The target is a TlpA family protein disulfide reductase from Alphaproteobacteria, possibly a single domain of the full protein. The site combines a strand near its N-terminus with its C-terminal helix and the neighboring strand and loops. The binder is a 125-residue nanobody.

Target sequence: MARFKLAAPRKPMPDLEFLDADDKPMHLADLTGKVRLINLWATWCAPCVKEMPSLDRLQAALPKDQFLVLPISLDGPSKAKVAPFYRERKLDHLGIYFDKGRKAMSVLDVSLLPTSILVDRGGREVGRLEGDADWDAPEAIALIKAAM

Starting nanobody: QVQLVETGGGLVQAGGSLRLSCAASGRTLSDDFMAWFRQAPGTEREFVALIAYNGFSFYADSVKGRFVISRDNDKNMAYLQMNSLKSEDTAIYYCGATRIIPFRESERVKVIDYWGQGTQVTVSS

All structures and binding effects described here come from computational prediction, with none measured at the bench. Numbering runs sequentially along each chain and follows no antibody scheme.

At the start, the nanobody's CDR2 lies against the target's helix, while CDR3 pairs with the N-terminal strand and reaches between the two. Each design makes one or more swaps in the baseline, the best nanobody so far, and is compared with it.

## Design 1

Together, F56S, R99S and P102N are predicted to impair binding severely. In the baseline, nanobody Phe56 rests on target Ala142 and Lys145, Arg99 lies against target Leu6 and Ala8 with a backbone hydrogen bond to Leu6, and Pro102 grazes target Glu139. The variant cannot be placed reliably, so its contacts are unknown. The two serines probably leave too much surface uncovered, though no single swap can be blamed.

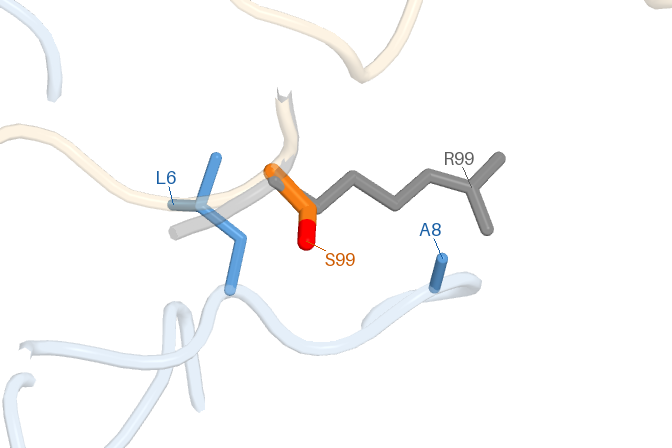
R99S near target Leu6 and Ala8, with the variant overlaid on the baseline pose, the old side chain gray, the new one orange and target residues blue. Here and below, any dashes link polar atoms that lie close in one sampled model; the text goes by what most predictions agree on, which may be fewer bonds.

## Design 2

With R99S, F103D and R108S, the nanobody is expected to be a much weaker binder, and no dependable pose emerges. Baseline Phe103 sits in a largely hydrophobic pocket formed by target Phe4, Leu129, Ala133, Trp135, Glu139, Ala140 and Leu143, while Arg108 makes a salt bridge with that glutamate. Burying an aspartate there is probably costly, but the loss of both arginines may also contribute.

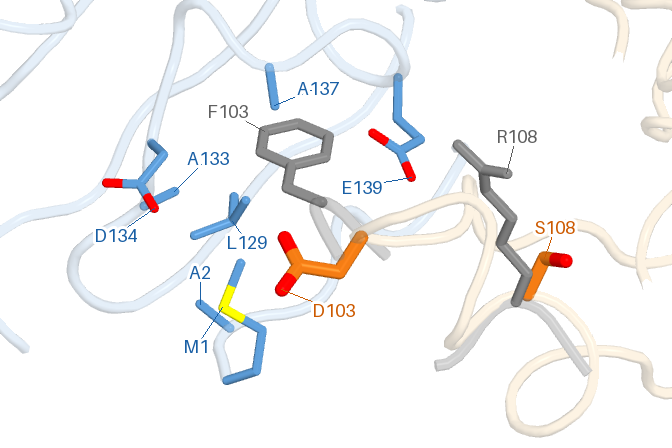
F103D and R108S overlaid on the baseline pose, near target Leu129, Ala133 and Glu139.

## Design 3

The pair D31A and E107D is computed to be strongly unfavorable. Nanobody Asp31 only brushes target Leu6 in the baseline, whereas Glu107 forms a salt bridge with target Arg3. Aspartate keeps the charge but is one carbon shorter, so it may fall short of the arginine. That is conjecture, since the pose is uncertain and the swaps come together.

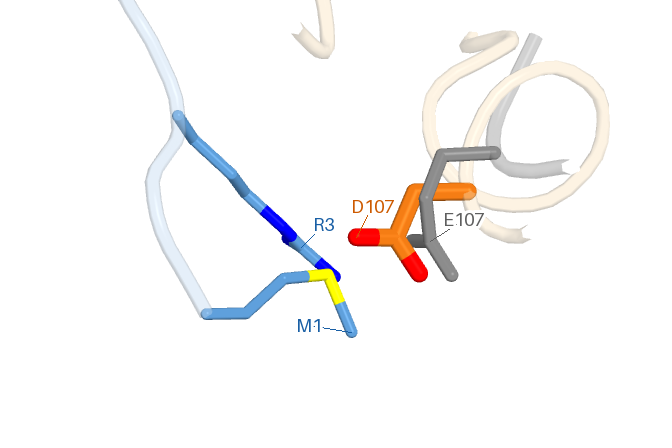
E107D beside target Met1 and Arg3.

## Design 4

A52G with F58K is predicted to weaken binding greatly. Baseline Ala52 has marginal contact with target Ala146, and Phe58 covers target Pro138 and Ala142. This nonpolar patch on the helix offers little to a charged lysine, and glycine may loosen CDR2. The variant has no trustworthy placement against which to check either idea.

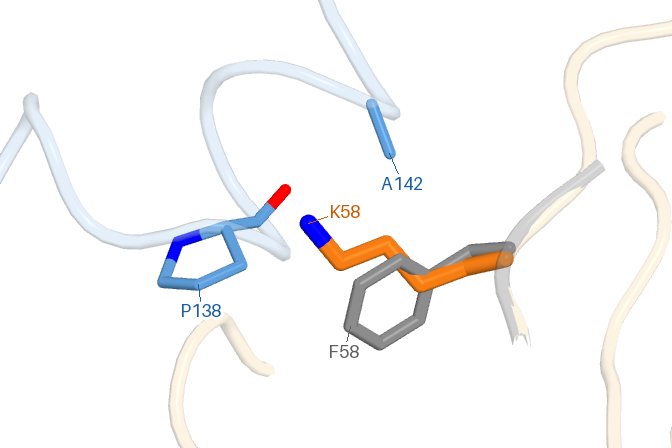
F58K overlaid on the baseline pose, next to target Pro138 and Ala142.

## Design 5

The I100L variant is predicted to bind far more weakly, and its position on the target is unresolved. Baseline Ile100 leans on target Arg3 and lies between nanobody Arg99 and Ile101, whose backbones hydrogen-bond to the target's strand. Isoleucine branches at the beta carbon and favors an extended backbone, which may support that pairing. The contacts alone do not explain so large an effect.

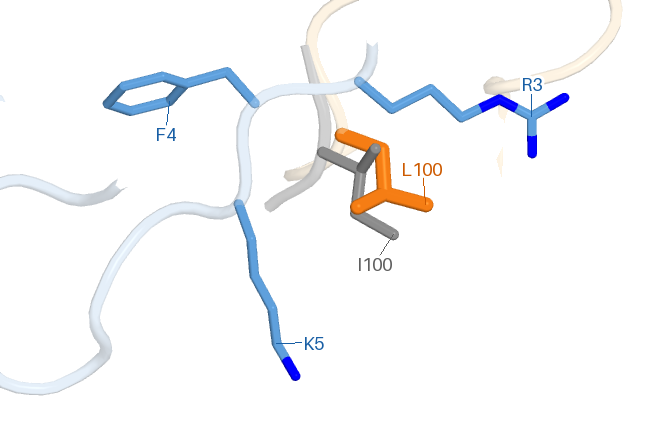
I100L alongside target Arg3, Phe4 and Lys5.

## Design 6

On its own, F58S is predicted to impair binding sharply. No convincing complex is found once the nanobody loses the ring that covers target Pro138 and Ala142. This isolates position 58 and suggests that the patch needs a broad nonpolar face, which a small, polar serine cannot supply.

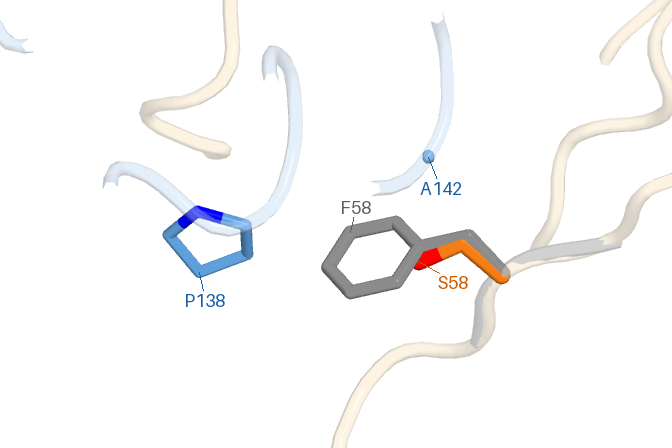
F58S overlaid on the baseline pose, facing target Pro138 and Ala142.

## Design 7

Combining A52M and Y53W is predicted to improve binding. Where nanobody Ala52 hardly reaches target Ala146, methionine lies against Ala142, Leu143 and Ala146. Tryptophan gives up the tyrosine's hydrogen bond to target Arg10 but still touches Arg10 and Ala146, and adds target Leu6, Val126 and Leu143. Nanobody Phe33 loses contact with target Leu143. Fuller hydrophobic coverage probably outweighs these losses, though the credit cannot be divided. Both swaps enter the baseline.

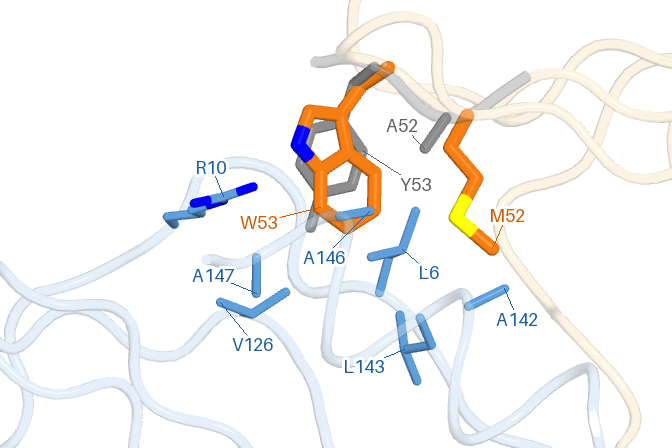
A52M and Y53W among target Leu6, Arg10, Val126, Ala142, Leu143 and Ala146.

## Design 8

F58T plus F103N is expected to give a far weaker binder. In the current baseline, Phe58 meets target Pro138 and Glu139, and Phe103 still fills the pocket around target Leu129 and Leu143. Both rings become small polar groups, which presumably suit these surfaces poorly, and the variant cannot be docked with confidence.

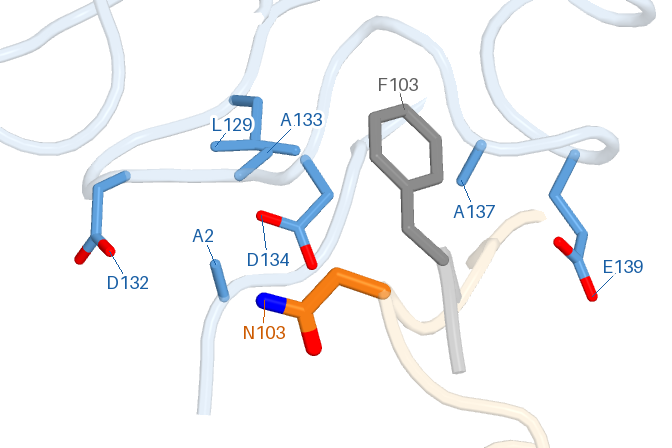
F103N near target Leu129, Ala133 and Glu139.

## Design 9

A nanobody carrying F56Y, P102A and K110N is predicted to bind more tightly. Tyr56 retains the phenylalanine's contacts with target Lys145 and Ala146 and also reaches Ala142. Position 102 stays at the fringe of target Ala2 and Glu139, as does position 110 at target Arg3.

Elsewhere, nanobody Phe103 gains a backbone hydrogen bond to target Ala2, while Trp53 leaves target Arg10 and Arg104 leaves target Met1. Removing the proline may let CDR3 settle into the new bond, but none of these swaps is tried alone. All three are carried forward.

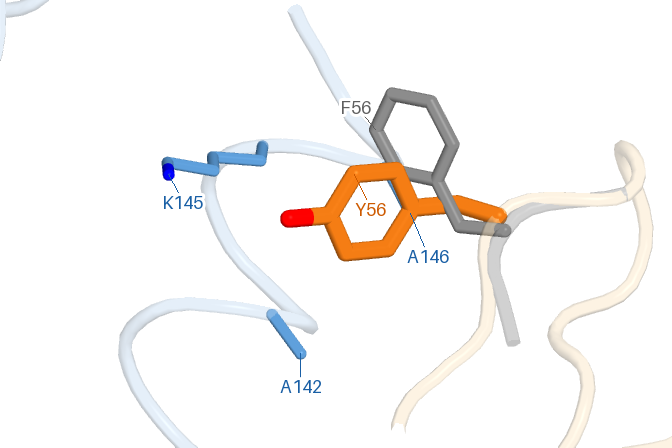
F56Y against target Ala142, Lys145 and Ala146.

## Design 10

W53T, F58R and F103L are computed to be highly unfavorable as a set, and the pose is left in doubt. Baseline Trp53 spans target Leu6, Val126, Leu143 and Ala146, Phe58 rests on target Glu139 and Ala142, and Phe103 occupies the pocket. Leucine remains hydrophobic and arginine could in principle pair with the glutamate, but these probably cannot make up for losing three aromatic side chains.

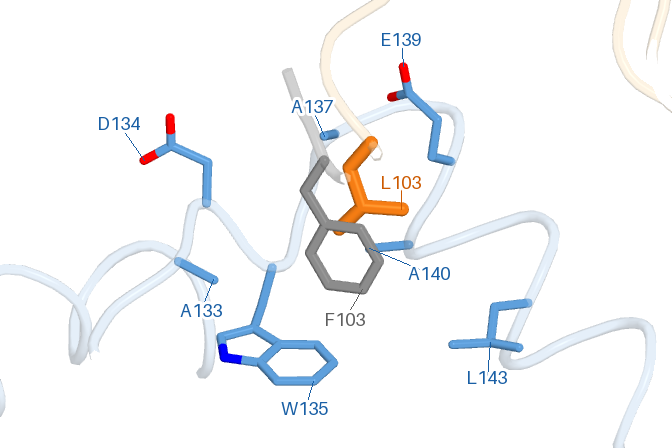
F103L overlaid on the baseline pose, among target Ala133, Trp135, Ala140 and Leu143.

## Design 11

The single swap I101F is predicted to strengthen binding. Phenylalanine preserves the backbone hydrogen bond to target Phe4 and the contact with target Glu139, although it no longer nestles against Phe4.

Nanobody Trp53 gains a hydrogen bond to the backbone of target Ala146 as Asn54 loses its own. Nanobody Phe103 now presses on target Ala2, and Glu107 on target Met1, while Met52 parts from target Ala146 and Trp53 from target Leu143. The benefit may come from this wider resettling, as the ring's own contacts do not account for it. This design becomes the baseline.

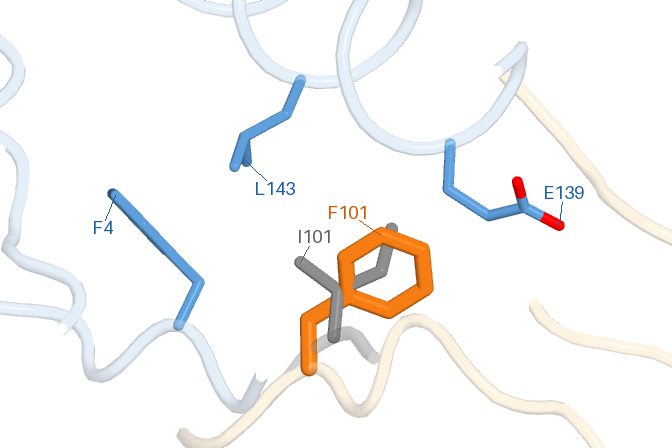
I101F with target Phe4, Glu139 and Leu143.

## Design 12

F103A is predicted to weaken binding substantially. Baseline Phe103 contacts target Ala2, Leu129, Ala133, Glu139, Ala140 and Leu143, whereas alanine reaches only Met1 and Glu139 and lacks the backbone bond to Ala2. The nanobody also loses the Arg108 salt bridge to target Glu139, the Phe58 contact with target Pro138 and the Glu107 contact with target Met1. The ring thus appears both to fill the pocket and to steady the surrounding interface.

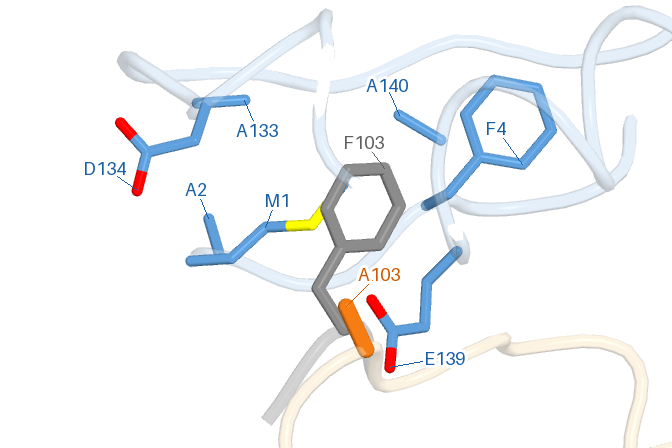
F103A near target Met1, Ala2, Ala133, Glu139 and Ala140.

## Design 13

M52A, F58L and N110K yield what is expected to be a markedly weaker binder. Back at alanine, nanobody position 52 gives up target Ala142 and Leu143 and just skims Ala146. Leu58 holds target Ala142 but loses Pro138 and Glu139, and position 110 remains peripheral to target Arg3.

Nanobody Phe103 and Arg108 both disengage from target Glu139. The hydrogen bond to target Ala146 passes from Trp53 back to Asn54, and Tyr56 picks up that alanine. Thinner coverage of the helix is the likely cost.

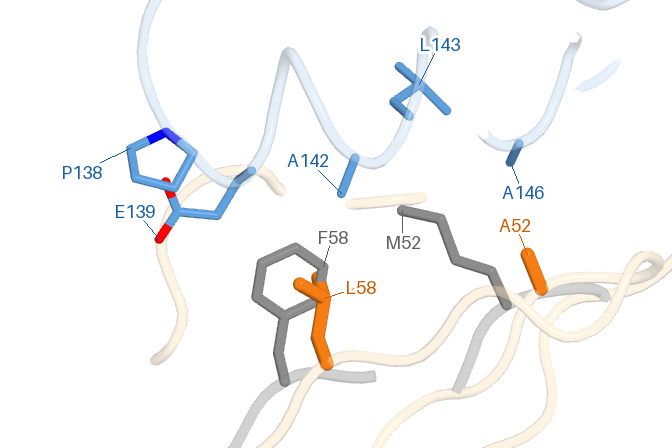
M52A and F58L along target Pro138, Glu139, Ala142, Leu143 and Ala146.

## Design 14

With I100E, the nanobody is predicted to bind much more weakly. Ile100 lies across target Arg3 and Lys5, but glutamate keeps only Lys5 and forms no salt bridge with either. Nanobody Phe103 also slips off target Glu139. Despite the positive charges nearby, this position seems to depend on isoleucine's shape against the nonpolar stems of those side chains, consistent with the leucine result in design 5.

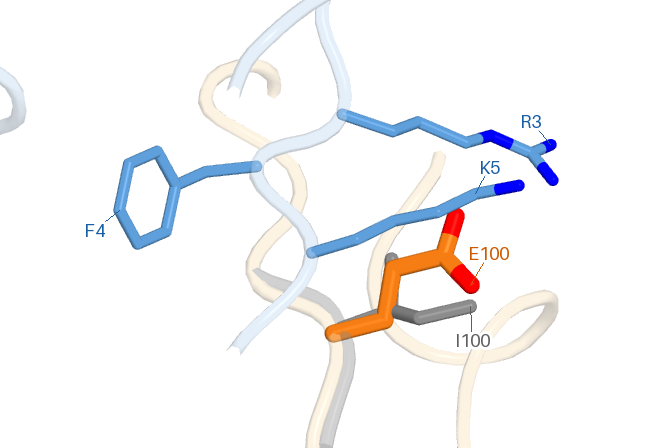
I100E beside target Arg3, Phe4 and Lys5.

## Design 15

The combination of D31N, N54R and F103Y is predicted to impair binding heavily. Nanobody position 31 stays at the edge of target Leu6. Arg54 keeps the contact with target Ala146 and adds a hydrogen bond to the backbone of target Met148, while Trp53 regains target Leu143. Tyr103 retains the backbone bond to target Ala2 and the phenylalanine's other contacts, except Glu139. These modest shifts do not explain the drop. Burying a hydroxyl in the pocket may be costly, but that swap is not isolated.

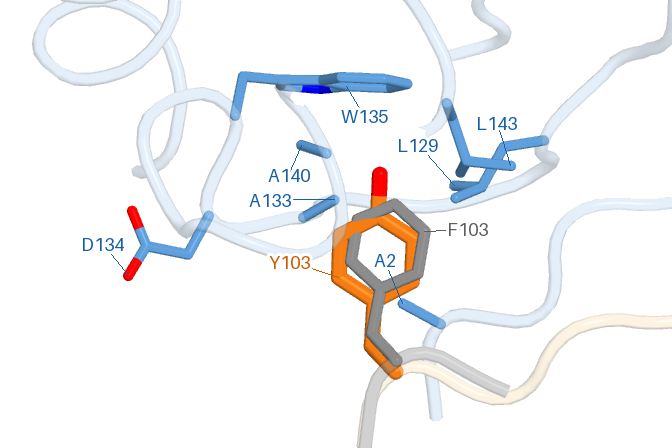
F103Y among target Ala2, Leu129, Ala133, Trp135, Ala140 and Leu143.

## Design 16

Taken together, M52A, F58M and I100V are computed to be unfavorable. Nanobody Ala52 again loses target Ala142 and Leu143, Met58 keeps only target Ala142, and Val100 holds target Arg3 but not Lys5. The changes around target Glu139 and Ala146 seen in design 13 recur, including the broken Arg108 salt bridge, and Trp53 regains target Arg10. The penalty is milder than in that design, perhaps because methionine and valine preserve some of the original fit.

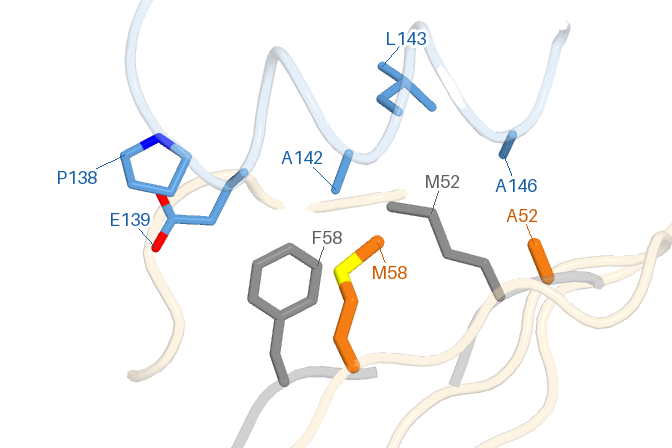
M52A and F58M facing target Pro138, Glu139, Ala142, Leu143 and Ala146.

## The final nanobody

Design 11 is the best overall, carrying A52M, Y53W, F56Y, I101F, P102A and K110N. It is predicted to bind far more tightly than the starting nanobody, and its interface is modelled with confidence.

Final sequence: QVQLVETGGGLVQAGGSLRLSCAASGRTLSDDFMAWFRQAPGTEREFVALIMWNGYSFYADSVKGRFVISRDNDKNMAYLQMNSLKSEDTAIYYCGATRIFAFRESERVNVIDYWGQGTQVTVSS

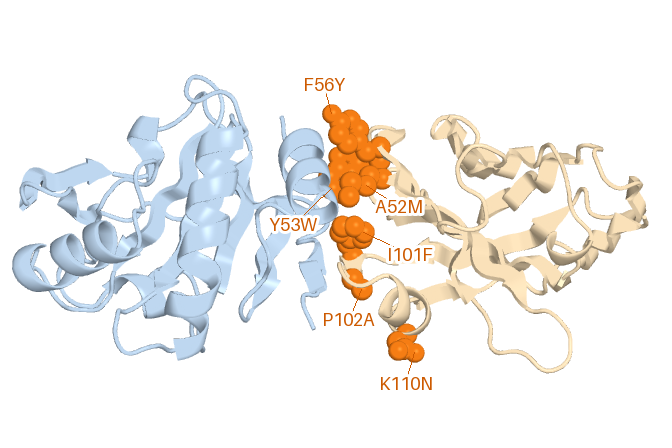
The whole final complex, with the target pale blue, the nanobody pale orange and the side chains that differ from the start as orange spheres.

## What the target wants

The predictions favor large nonpolar side chains along the target's C-terminal helix. Nanobody Phe103 belongs in the pocket by target Leu129, Ala133, Ala140 and Leu143, and Phe58 over target Pro138 and Ala142. Shrinking either alone is predicted to be very costly, and no design replacing either comes out ahead. Met52 and Trp53 are favored as a pair for extending coverage toward target Leu6 and Val126. Tyr56, Ala102 and Asn110 are supported only as a group.

Along the target's N-terminal strand, the predictions favor backbone hydrogen bonds from nanobody positions 99, 101 and 103, with isoleucine at 100 and phenylalanine at 101. Nanobody Arg99 and the salt bridges from Glu107 to target Arg3 and from Arg108 to target Glu139 look worth keeping, although none is tested alone. They argue against small or polar replacements for the rings at 58 and 103, against adding a charge merely because an opposite one is nearby, and against assuming that a swap as conservative as isoleucine to leucine is harmless.